# Substitutions in a 63-residue minibinder against an Oceanicaulis Peptidase C51 domain-containing protein

Target, Peptidase C51 domain-containing protein from Oceanicaulis: MTGQELVRRASAHLGQAYQLGAAADLEDPDYAGPWDCADFVSWCVYQTHGLKLGLTVAGHPYSGAWIRWAEDPANAIDLEAAYDTPGAILVRRPHHYGSGHVAISDGQGGTVEARGQRYGVVRARGRGRVWDLAGLPVRAEPPAVLQGADSGRSFSRCAGLGEGYGRTVSPHPAQD

Starting design, the first template: QNPGYYDETYQKVVRELYEKFLKIYPGSGVSLEEFEDLLDKYDPNYPDEELFAMIAEEAKENR

Co-folded model of the target and the binder:
């Protein structure tokens, strides 16, 4: 499963409605909105990669959980690289101009994102916009494909811990 | 040179907001490109009046 597949899945939802606090059903492969920024990214990542990321301890997608996930060095990717990496996740911290935000890099300097009520799900700028951090849910060359395809039970014990999947650090198993 | 990373919905929303902005701040001198750059800085869910006031002020400061 690739970052291009994540971008393709996200792009199928262009034009769908935004609603702050929307309750996207991560388990429904036919869910078609409404979305908020974190719902959209978490749903796409789960449906594409089988990973539950960017969730609070209660299991809700949340931009703060995506931010904490990107802060973990095991998940982090340089911002300049992220703009050119399809399926990288771009995050913005809250600041006095606004709340936190999360979007999917299209790998071409743009995004696919649930941007806001005026927009819905759109393609927008990535590069040239304010982002604080980026992460990559699945590395491009996963030598741990056999390990990552293992039952989520052995590895996912960590994914079920407390603060949601934002604290599970590795897009593939530790191999050292 | 990635003109395809916008879609029609995005472009329509930006243009409609810019037209509203110009009605309120007709003497601002803010171009559509400058307006779009400033829009990307602020929370997209701010009320129009607050958003436009912040954009107008920042554009004036950028001169």
């Amino acid at each position: 499963m690739t970052g291009q597949e994540l971008v393709r899945r996200a792009s199928a939802h262009l034009g769908q409605a935004y609603q702050l606090g929307a309750a996207a059903d991560l388990e429904d492969p036919d869910y078609a909105g409404p979305w908020d920024c974190a719902d959209f990214v978490s749903w796409c990542v789960y449906q594409t990669h089988g990973l539950k990321l960017g969730l609070t301890v209660a299991g809700h997608p949340y931009s703060g959980a995506w931010i904490r996930w990107a802060e973990d060095p095991a998940n982090a990717i340089d911002l300049e690289a992220a703009y050119d990496t399809p399926g990288a996740i771009l995050v913005r911290r809250p600041h006095h101009y606004g709340s936190g935000h999360v979007a999917i890099s299209d790998g071409q300097g743009g995004t696919v994102e649930a941007r806001g009520q005026r927009y819905g799900v759109v393609r927008a700028r990535g590069r040239g916009r304010v982002w604080d951090l980026a992460g990559l849910p699945v590395r491009a060359e996963p030598p741990a494909v056999l390990q990552g395809a293992d039952s989520g039970r052995s590895f996912s014990r960590c994914a079920g811990l407390g603060e949601g999947y934002g604290r599970t650090v590795s897009p593939h198993p530790a191999q050292d | 040179q990635n003109p395809g990373y916008y879609d029609e919905t995005y472009q329509k929303v930006v243009r409609e907001l810019y037209e509203k902005f110009l009605k309120i701040y007709p003497g601002s001198g803010v171009s559509l490109e400058e307006f779009e750059d400033l829009l990307d800085k602020y929370d997209p869910n701010y009320p129009d009046e607050e958003l436009f006031a912040m954009i107008a002020e920042e554009a004036k400061e950028n001169r």

Structures and effects on binding alike were computed, the effects from a structure prediction model's scoring of the interface, and nothing here was measured.

## D40Q/D43P

This variant was inferior to the starting design by the score, so the template stayed as it was. D40, on the binder's second helix, had formed salt bridges with the target's R115 and R125 and lain against R129. D43, in the loop that follows, had paired backbone to backbone with the target's Y97, touched G98, and used its side chain to hydrogen-bond S99 and that residue's backbone. Both substitutions remove a negative charge, but the model could not place either new side chain reliably, so the cause stays open and the two effects cannot be separated.

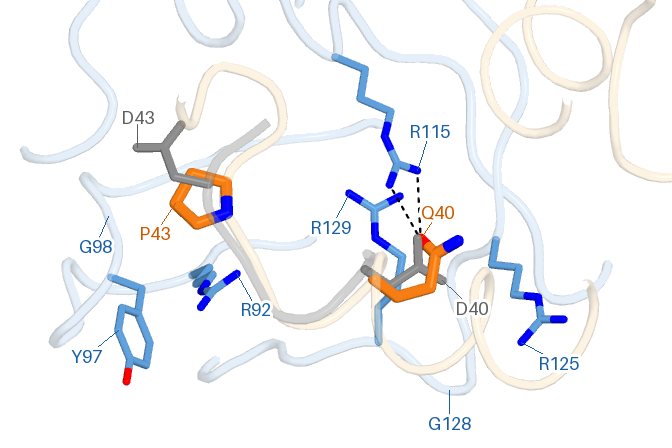
Close-up of D40Q/D43P, with the old side chains in gray, the new ones in orange and the target's R92, Y97, G98, R115, R125, G128 and R129 in blue. Throughout, dashed lines are the polar contacts of just the one model drawn; only those that persist from model to model count as bonds in the text.

## E36D/L51V

The pair is predicted to be harmless, with no real gain or loss, and it was not carried forward. E36, on the second helix, made only slight contact with the target's R125, and D36 did the same. L51, on the third helix, had grazed the target's R118, a contact that V51 did not keep. Probably little was at stake, since both positions touched the target only lightly and the acid at 36 kept its charge.

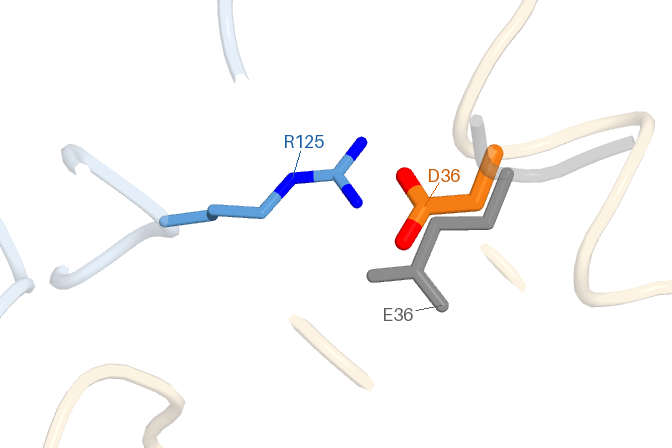
Close-up of E36D beside the target's R125.

## E36K/D43P

By the score this variant was level with the template, which remained the starting design. K36 reversed the charge at its position and had no consistent contact with the target. P43 gave up the hydrogen bonds that D43 had made to the target's Y97 and S99, and rested against R92 and H95 instead. Those new contacts may have made up for the lost ones, though the contacts alone do not settle it.

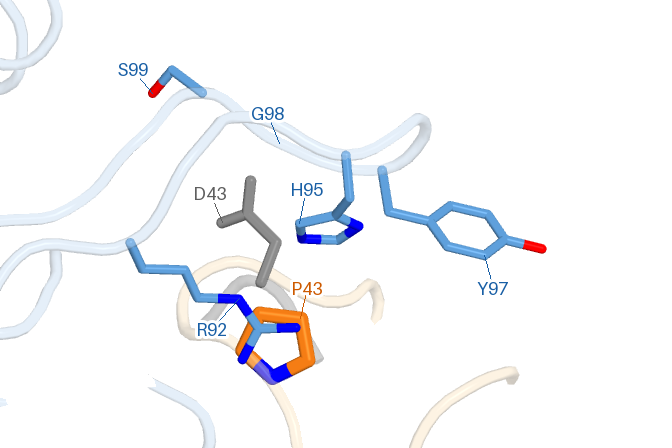
Close-up of D43P with the target's R92, H95, Y97, G98 and S99.

## Y10W/K41R

Together these substitutions are predicted to be harmful, and the template was kept. Y10, on the first helix, had sat against the target's R115, Y119 and A124, while K41, on the second helix, had lain against Y97. Arginine keeps lysine's positive charge, and tryptophan stays aromatic but is bulkier than tyrosine. That extra size may have been hard to accommodate, but neither new side chain had a trustworthy position, and the pair does not show which substitution mattered.

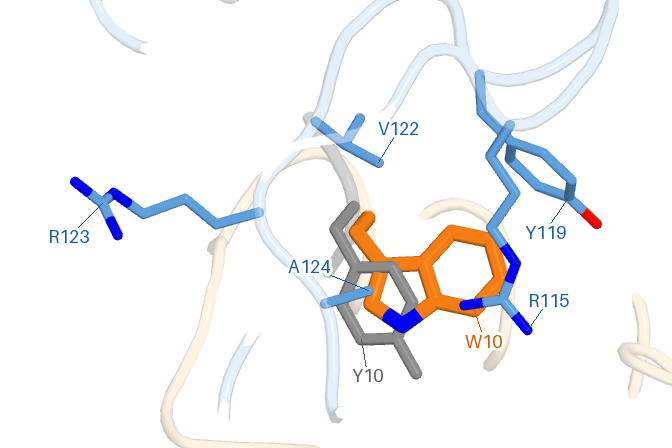
Close-up of Y10W with the target's R115, Y119, V122, R123 and A124.

## Y6F/P44S

The variant was superior by the score, and both substitutions were carried into a new template. Y6, in the loop before the first helix, had rested on the target's R125; F6 covered A124 as well. In the loop after the second helix, S44 kept P44's contact with the target's R115 and its backbone hydrogen bond to R118, and also reached Y119. Phenylalanine, lacking tyrosine's polar hydroxyl, may suit the nonpolar A124 better, but this pair alone cannot divide the credit.

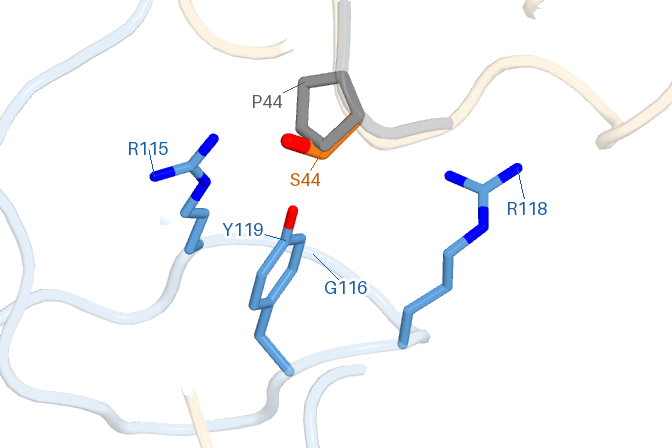
Close-up of P44S with the target's R115, G116, R118 and Y119.

## Q11N/P47S

Measured against the template with F6 and S44, this variant is predicted to be harmless, and it was not adopted. Position 11, on the first helix, had no lasting contact with the target before or after. P47, in the loop leading to the third helix, brushed the target's R118, and S47 did likewise. Elsewhere, the binder's N45 lost a hydrogen bond to the target's Y18, with no visible penalty. Both positions probably lie too far toward the edge of the interface to matter much.

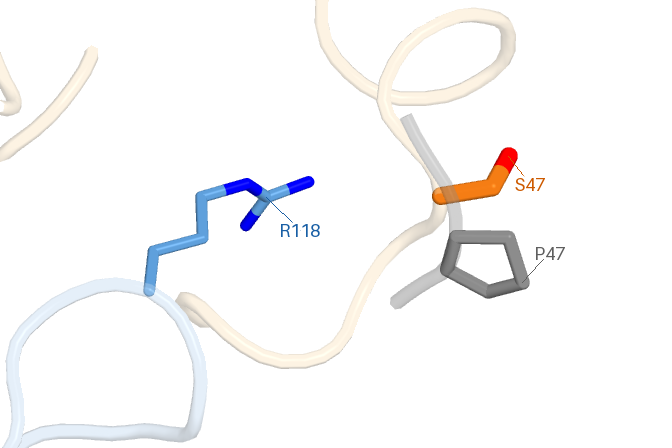
Close-up of P47S beside the target's R118.

## D40W/Y46R

This variant was inferior by the score, leaving the template with F6 and S44 in place. D40 had paired with the target's R115 and R125 through its charge. Y46, in the loop before the third helix, had lain against the target's Y97 and hydrogen-bonded R118 through its backbone. An arginine at 46 would bring positive charge near the target's R118, and repulsion is a possible reason. Neither new side chain was placed with confidence, however, and the two effects remain entangled.

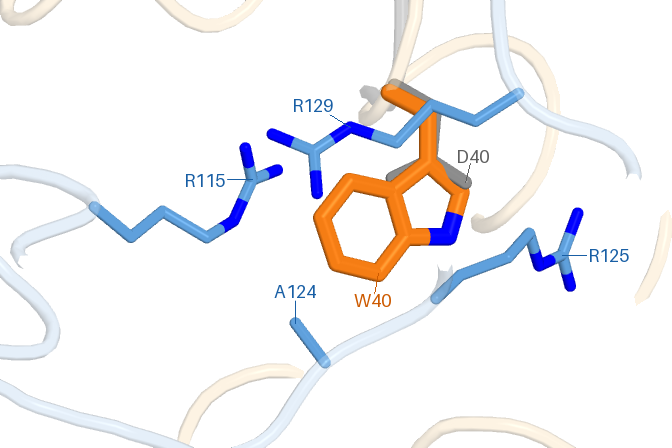
Close-up of D40W with the target's R115, A124, R125 and R129.

## D43V

Tested alone, this substitution is predicted to be harmful, and D43 was retained. The aspartate's hydrogen bonds to the target's Y97 and S99 disappeared, and V43 lay against R115 instead. Around it, the binder's M54 gained contact with the target's Y97, but K41 lost its own contact there, S44 left Y119, and N45 lost its hydrogen bond to Y18. Valine's side chain cannot hydrogen-bond, which plausibly explains the drop. Yet D43P also gave up these bonds and, beside E36K, was harmless, so their loss need not always be costly.

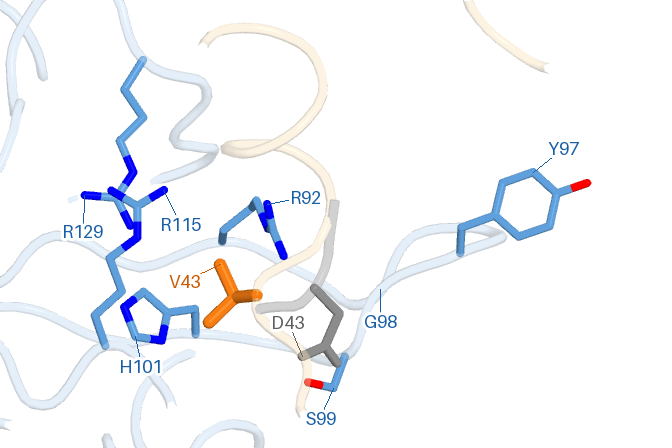
Close-up of D43V with the target's R92, Y97, G98, S99, H101, R115 and R129.

## T9I/D40Y

No meaningful change was predicted for this pair: it was harmless, and the template stood. T9, on the first helix, had touched the target's V122, whereas I9 held no stable contact. Y40 gave up the salt bridges of D40 but spread over the target's R115, A124, R125 and R129, and its side chain hydrogen-bonded the backbone of R125. The neighboring L39 also gained a backbone hydrogen bond to R115. The tyrosine's broad contacts may have offset the lost charge.

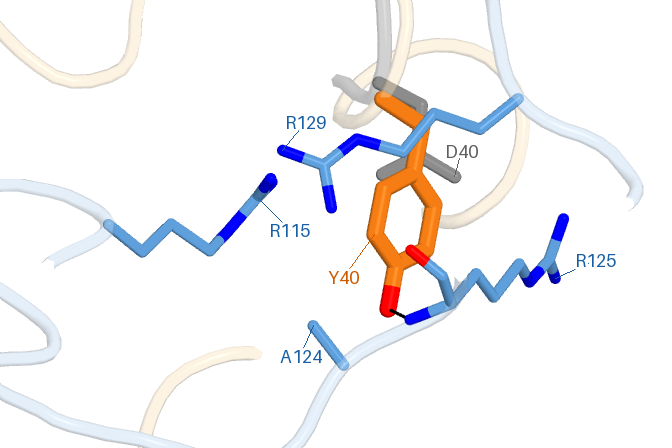
Close-up of D40Y with the target's R115, A124, R125 and R129.

## L39I/D48E

The score placed this variant below the template, so neither substitution was kept. L39, on the second helix, had only skimmed the target's R115 and Y119. D48, on the third helix, had formed a salt bridge with the target's R118. Isoleucine is as greasy as leucine, and glutamate keeps aspartate's charge on a longer side chain, so both changes look mild. With no dependable position for either new side chain, the contacts do not explain the loss.

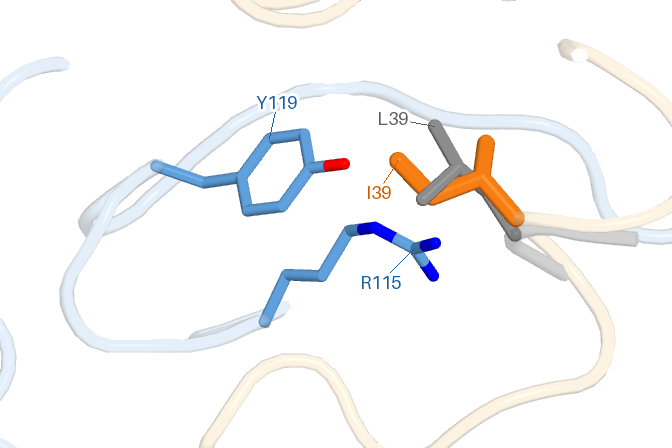
Close-up of L39I with the target's R115 and Y119.

## L39N/Y46Q

This variant was superior by the score, and N39 and Q46 joined F6 and S44 in the template. N39 hydrogen-bonded the target's Y119, which L39 had merely skimmed. Q46 kept only a light touch on the target's Y97 and lost the backbone hydrogen bond to R118. Farther off, D7 met the target's R123 and K41 gained a backbone hydrogen bond to R92, while D43 lost contacts with G98 and S99, and S44 its backbone bond to R118. The polar asparagine probably suits Y119, although the pair does not isolate its effect.

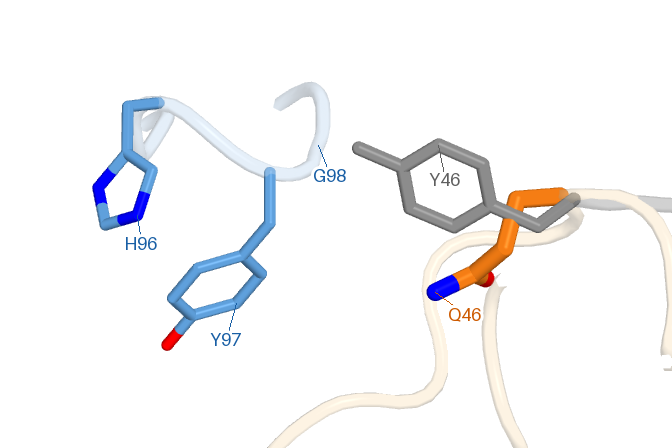
Close-up of Y46Q with the target's H96, Y97 and G98.

## M54V

On its own, this substitution is predicted to be harmful, and M54 stayed in the template. The residue is on the third helix, and both methionine and valine lay against the target's Y97. S44's side chain gained a hydrogen bond to the backbone of Y97, whereas D40 and K41 each lost a backbone hydrogen bond to the target's R92. The smaller valine likely covers less of the Y97 ring.

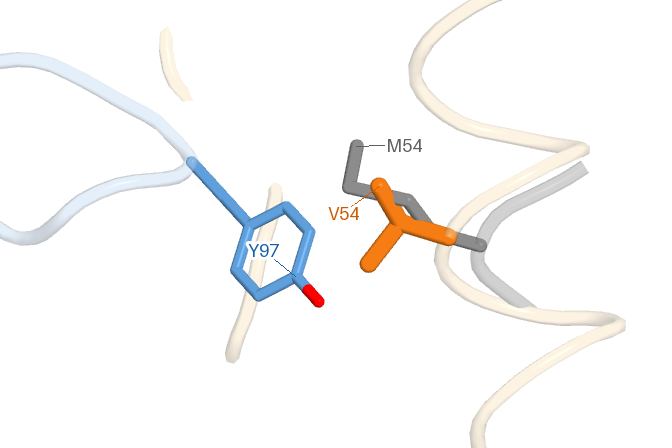
Close-up of M54V beside the target's Y97.

## D43Y/D48E

Inferior by the score, this variant left the template unchanged. In that template D43 was modelled in a salt bridge with the target's R115. Y43 lay against R115 and Y119 and made a backbone hydrogen bond to R92, while E48 preserved the salt bridge to R118. Nearby, Y10, D40 and S44 each gained a contact with the target, but E36 lost its salt bridge to R125 and D40 its backbone bond to R92. Losing the negative charge facing R115 may have hurt, though D48E was present too.

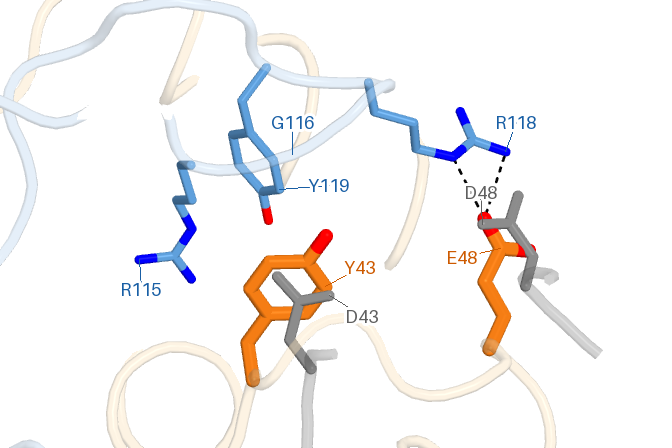
Close-up of D43Y/D48E with the target's R115, G116, R118 and Y119.

## L17I/D37Q

The computed loss here was large: the pair is predicted to be very harmful, and it was rejected. On the first helix, I17 lay against the target's R118 just as L17 had. On the second, D37 had formed a salt bridge with the target's R125, but Q37 offered only a glancing contact. New contacts from Y10 to V122 and from D43 to G98 and S99 did not rescue the variant, which also lost K41's backbone hydrogen bond to R92. Glutamine's lack of charge to pair with R125 is a likely contributor, but L17I was not tested separately.

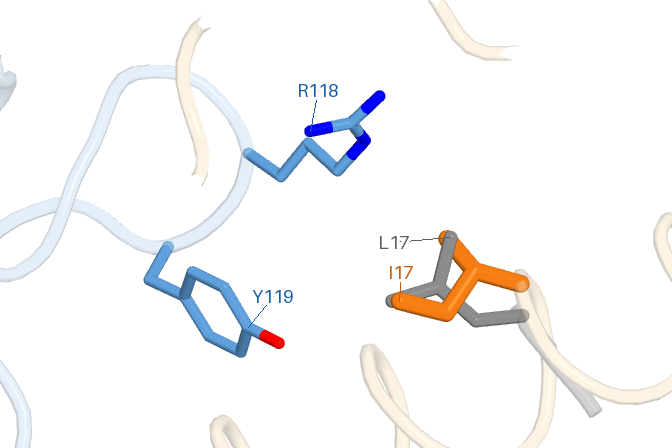
Close-up of L17I with the target's R118 and Y119.

## K41V/M54F

This pair was far inferior to the template by the score, and K41 and M54 were both retained. K41's backbone hydrogen bond to the target's R92 was gone, and V41 rested against V130. F54 still lay against the target's Y97, as M54 had. D43 even regained contacts with G98 and S99. The contacts do not account for so large a predicted loss, nor do they show which substitution caused it.

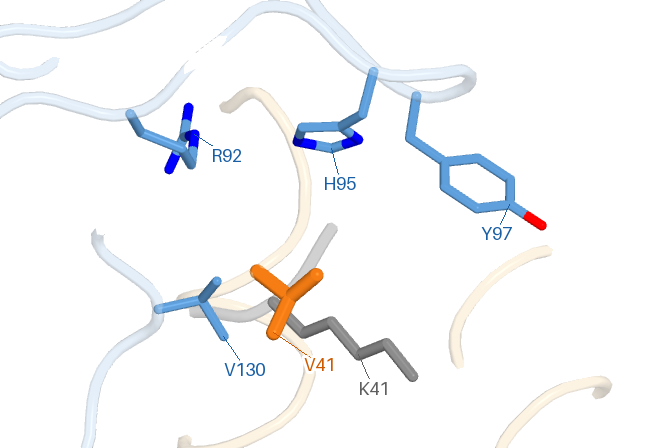
Close-up of K41V with the target's R92, H95, Y97 and V130.

## D40S

Made alone, this substitution is predicted to be helpful, and S40 entered the template. D40 had held salt bridges with the target's R115 and R125, touched R129, and hydrogen-bonded R92 through its backbone. S40 lay against R125 and R129, with a backbone hydrogen bond to R129. N39 and Y42 both gained backbone hydrogen bonds to R115, and Y10 reached V122. In exchange, E36 lost some contact with R125, K41 its backbone bond to R92, and N45 its bond to the backbone of Q117. The small serine may simply have let its neighbors sit closer to the target.

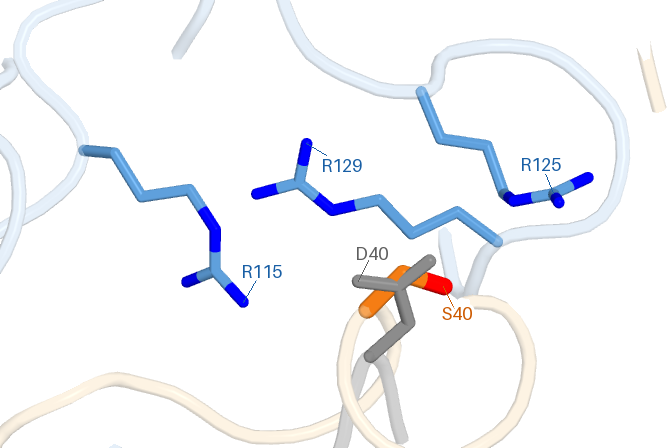
Close-up of D40S with the target's R115, R125 and R129.

## F6Y

Restoring tyrosine at position 6 was inferior by the score, so F6 stayed. Y6 still lay against the target's A124 and R125, and it even added a hydrogen bond to R125. K41 regained a backbone hydrogen bond to R92, while S40 lost contact with R125. The extra hydroxyl may be poorly suited to the nonpolar side of this site, at a cost the new hydrogen bond did not repay.

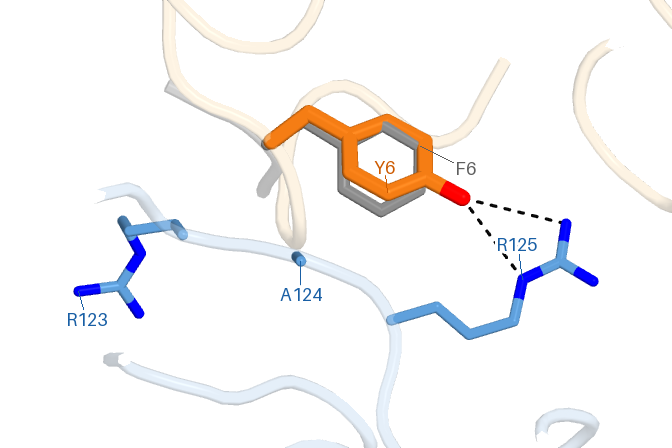
Close-up of F6Y with the target's R123, A124 and R125.

## D7S/D48E

This variant is predicted to be harmful, and the template again kept both aspartates. D7, in the loop before the first helix, had touched the target's V122 and R123 and hydrogen-bonded the backbone of R123 through its side chain. S7 kept that bond and added a backbone-to-backbone one, but no longer met V122. E48 only grazed the target's R118, without D48's salt bridge. K41 and Y42 also lost contacts, with Y97 and R115, while S44 gained one with R115. The weakened charge pairing at R118 may have contributed, but the pair does not isolate it.

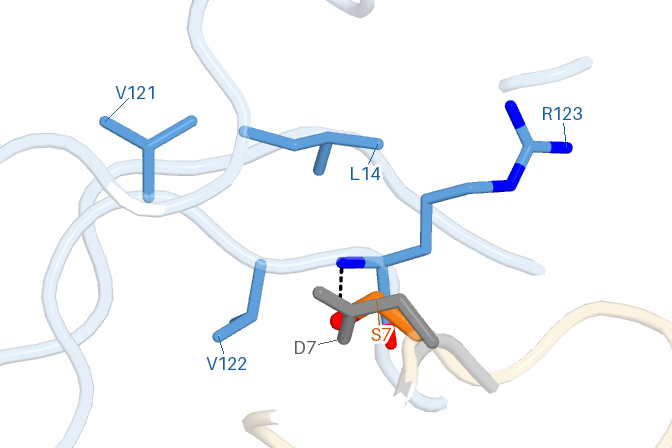
Close-up of D7S with the target's L14, V121, V122 and R123.

## The final design

The best design was the template bearing Y6F, P44S, L39N, Y46Q and D40S. It is predicted to be far superior to the starting design, with a confidently modelled interface.

Final design: QNPGYFDETYQKVVRELYEKFLKIYPGSGVSLEEFEDLNSKYDSNQPDEELFAMIAEEAKENR

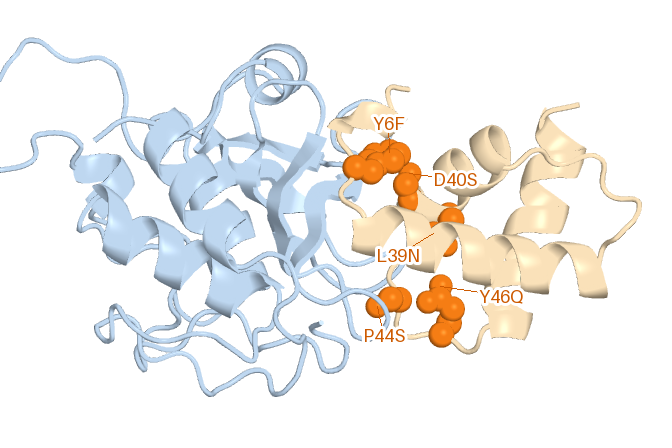
The whole final complex, with the target in pale blue, the binder in pale orange and the side chains that differ from the start as orange spheres.

## What this target wants from a binder

The site is rich in arginine, with aromatic and small nonpolar patches between, and the predictions favor a binder that answers each in kind. Acids suit the arginines. D37 and E36 face the target's R125, and D48 faces R118. Replacing D37 came with a large predicted loss, though alongside L17I. D48E appeared only in inferior pairs, so aspartate is the safer choice there, without proof that glutamate was at fault. E36 tolerated changes within harmless pairs.

More charge is not always better. At position 40, small serine outscored aspartate, while tyrosine was harmless in a pair and glutamine and tryptophan appeared in inferior ones. At 43, aspartate is favored for its hydrogen bonds around the target's Y97 and S99: valine alone was harmful, tyrosine lost in a pair, and proline gave mixed results.

For the nonpolar patches, position 6 wants an aromatic side chain without a hydroxyl, against the target's A124 and R125. Methionine at 54 is preferred to valine against Y97. Y10 and K41 are best left alone, although their replacements were tested only in pairs. Asparagine at 39, facing Y119, and glutamine at 46 were favored together, as serine at 44 was together with F6.

The predictions advise against trimming the contact with Y97, placing arginine at 46 near the target's R118, or judging a substitution by its count of hydrogen bonds: F6Y gained one and still scored worse.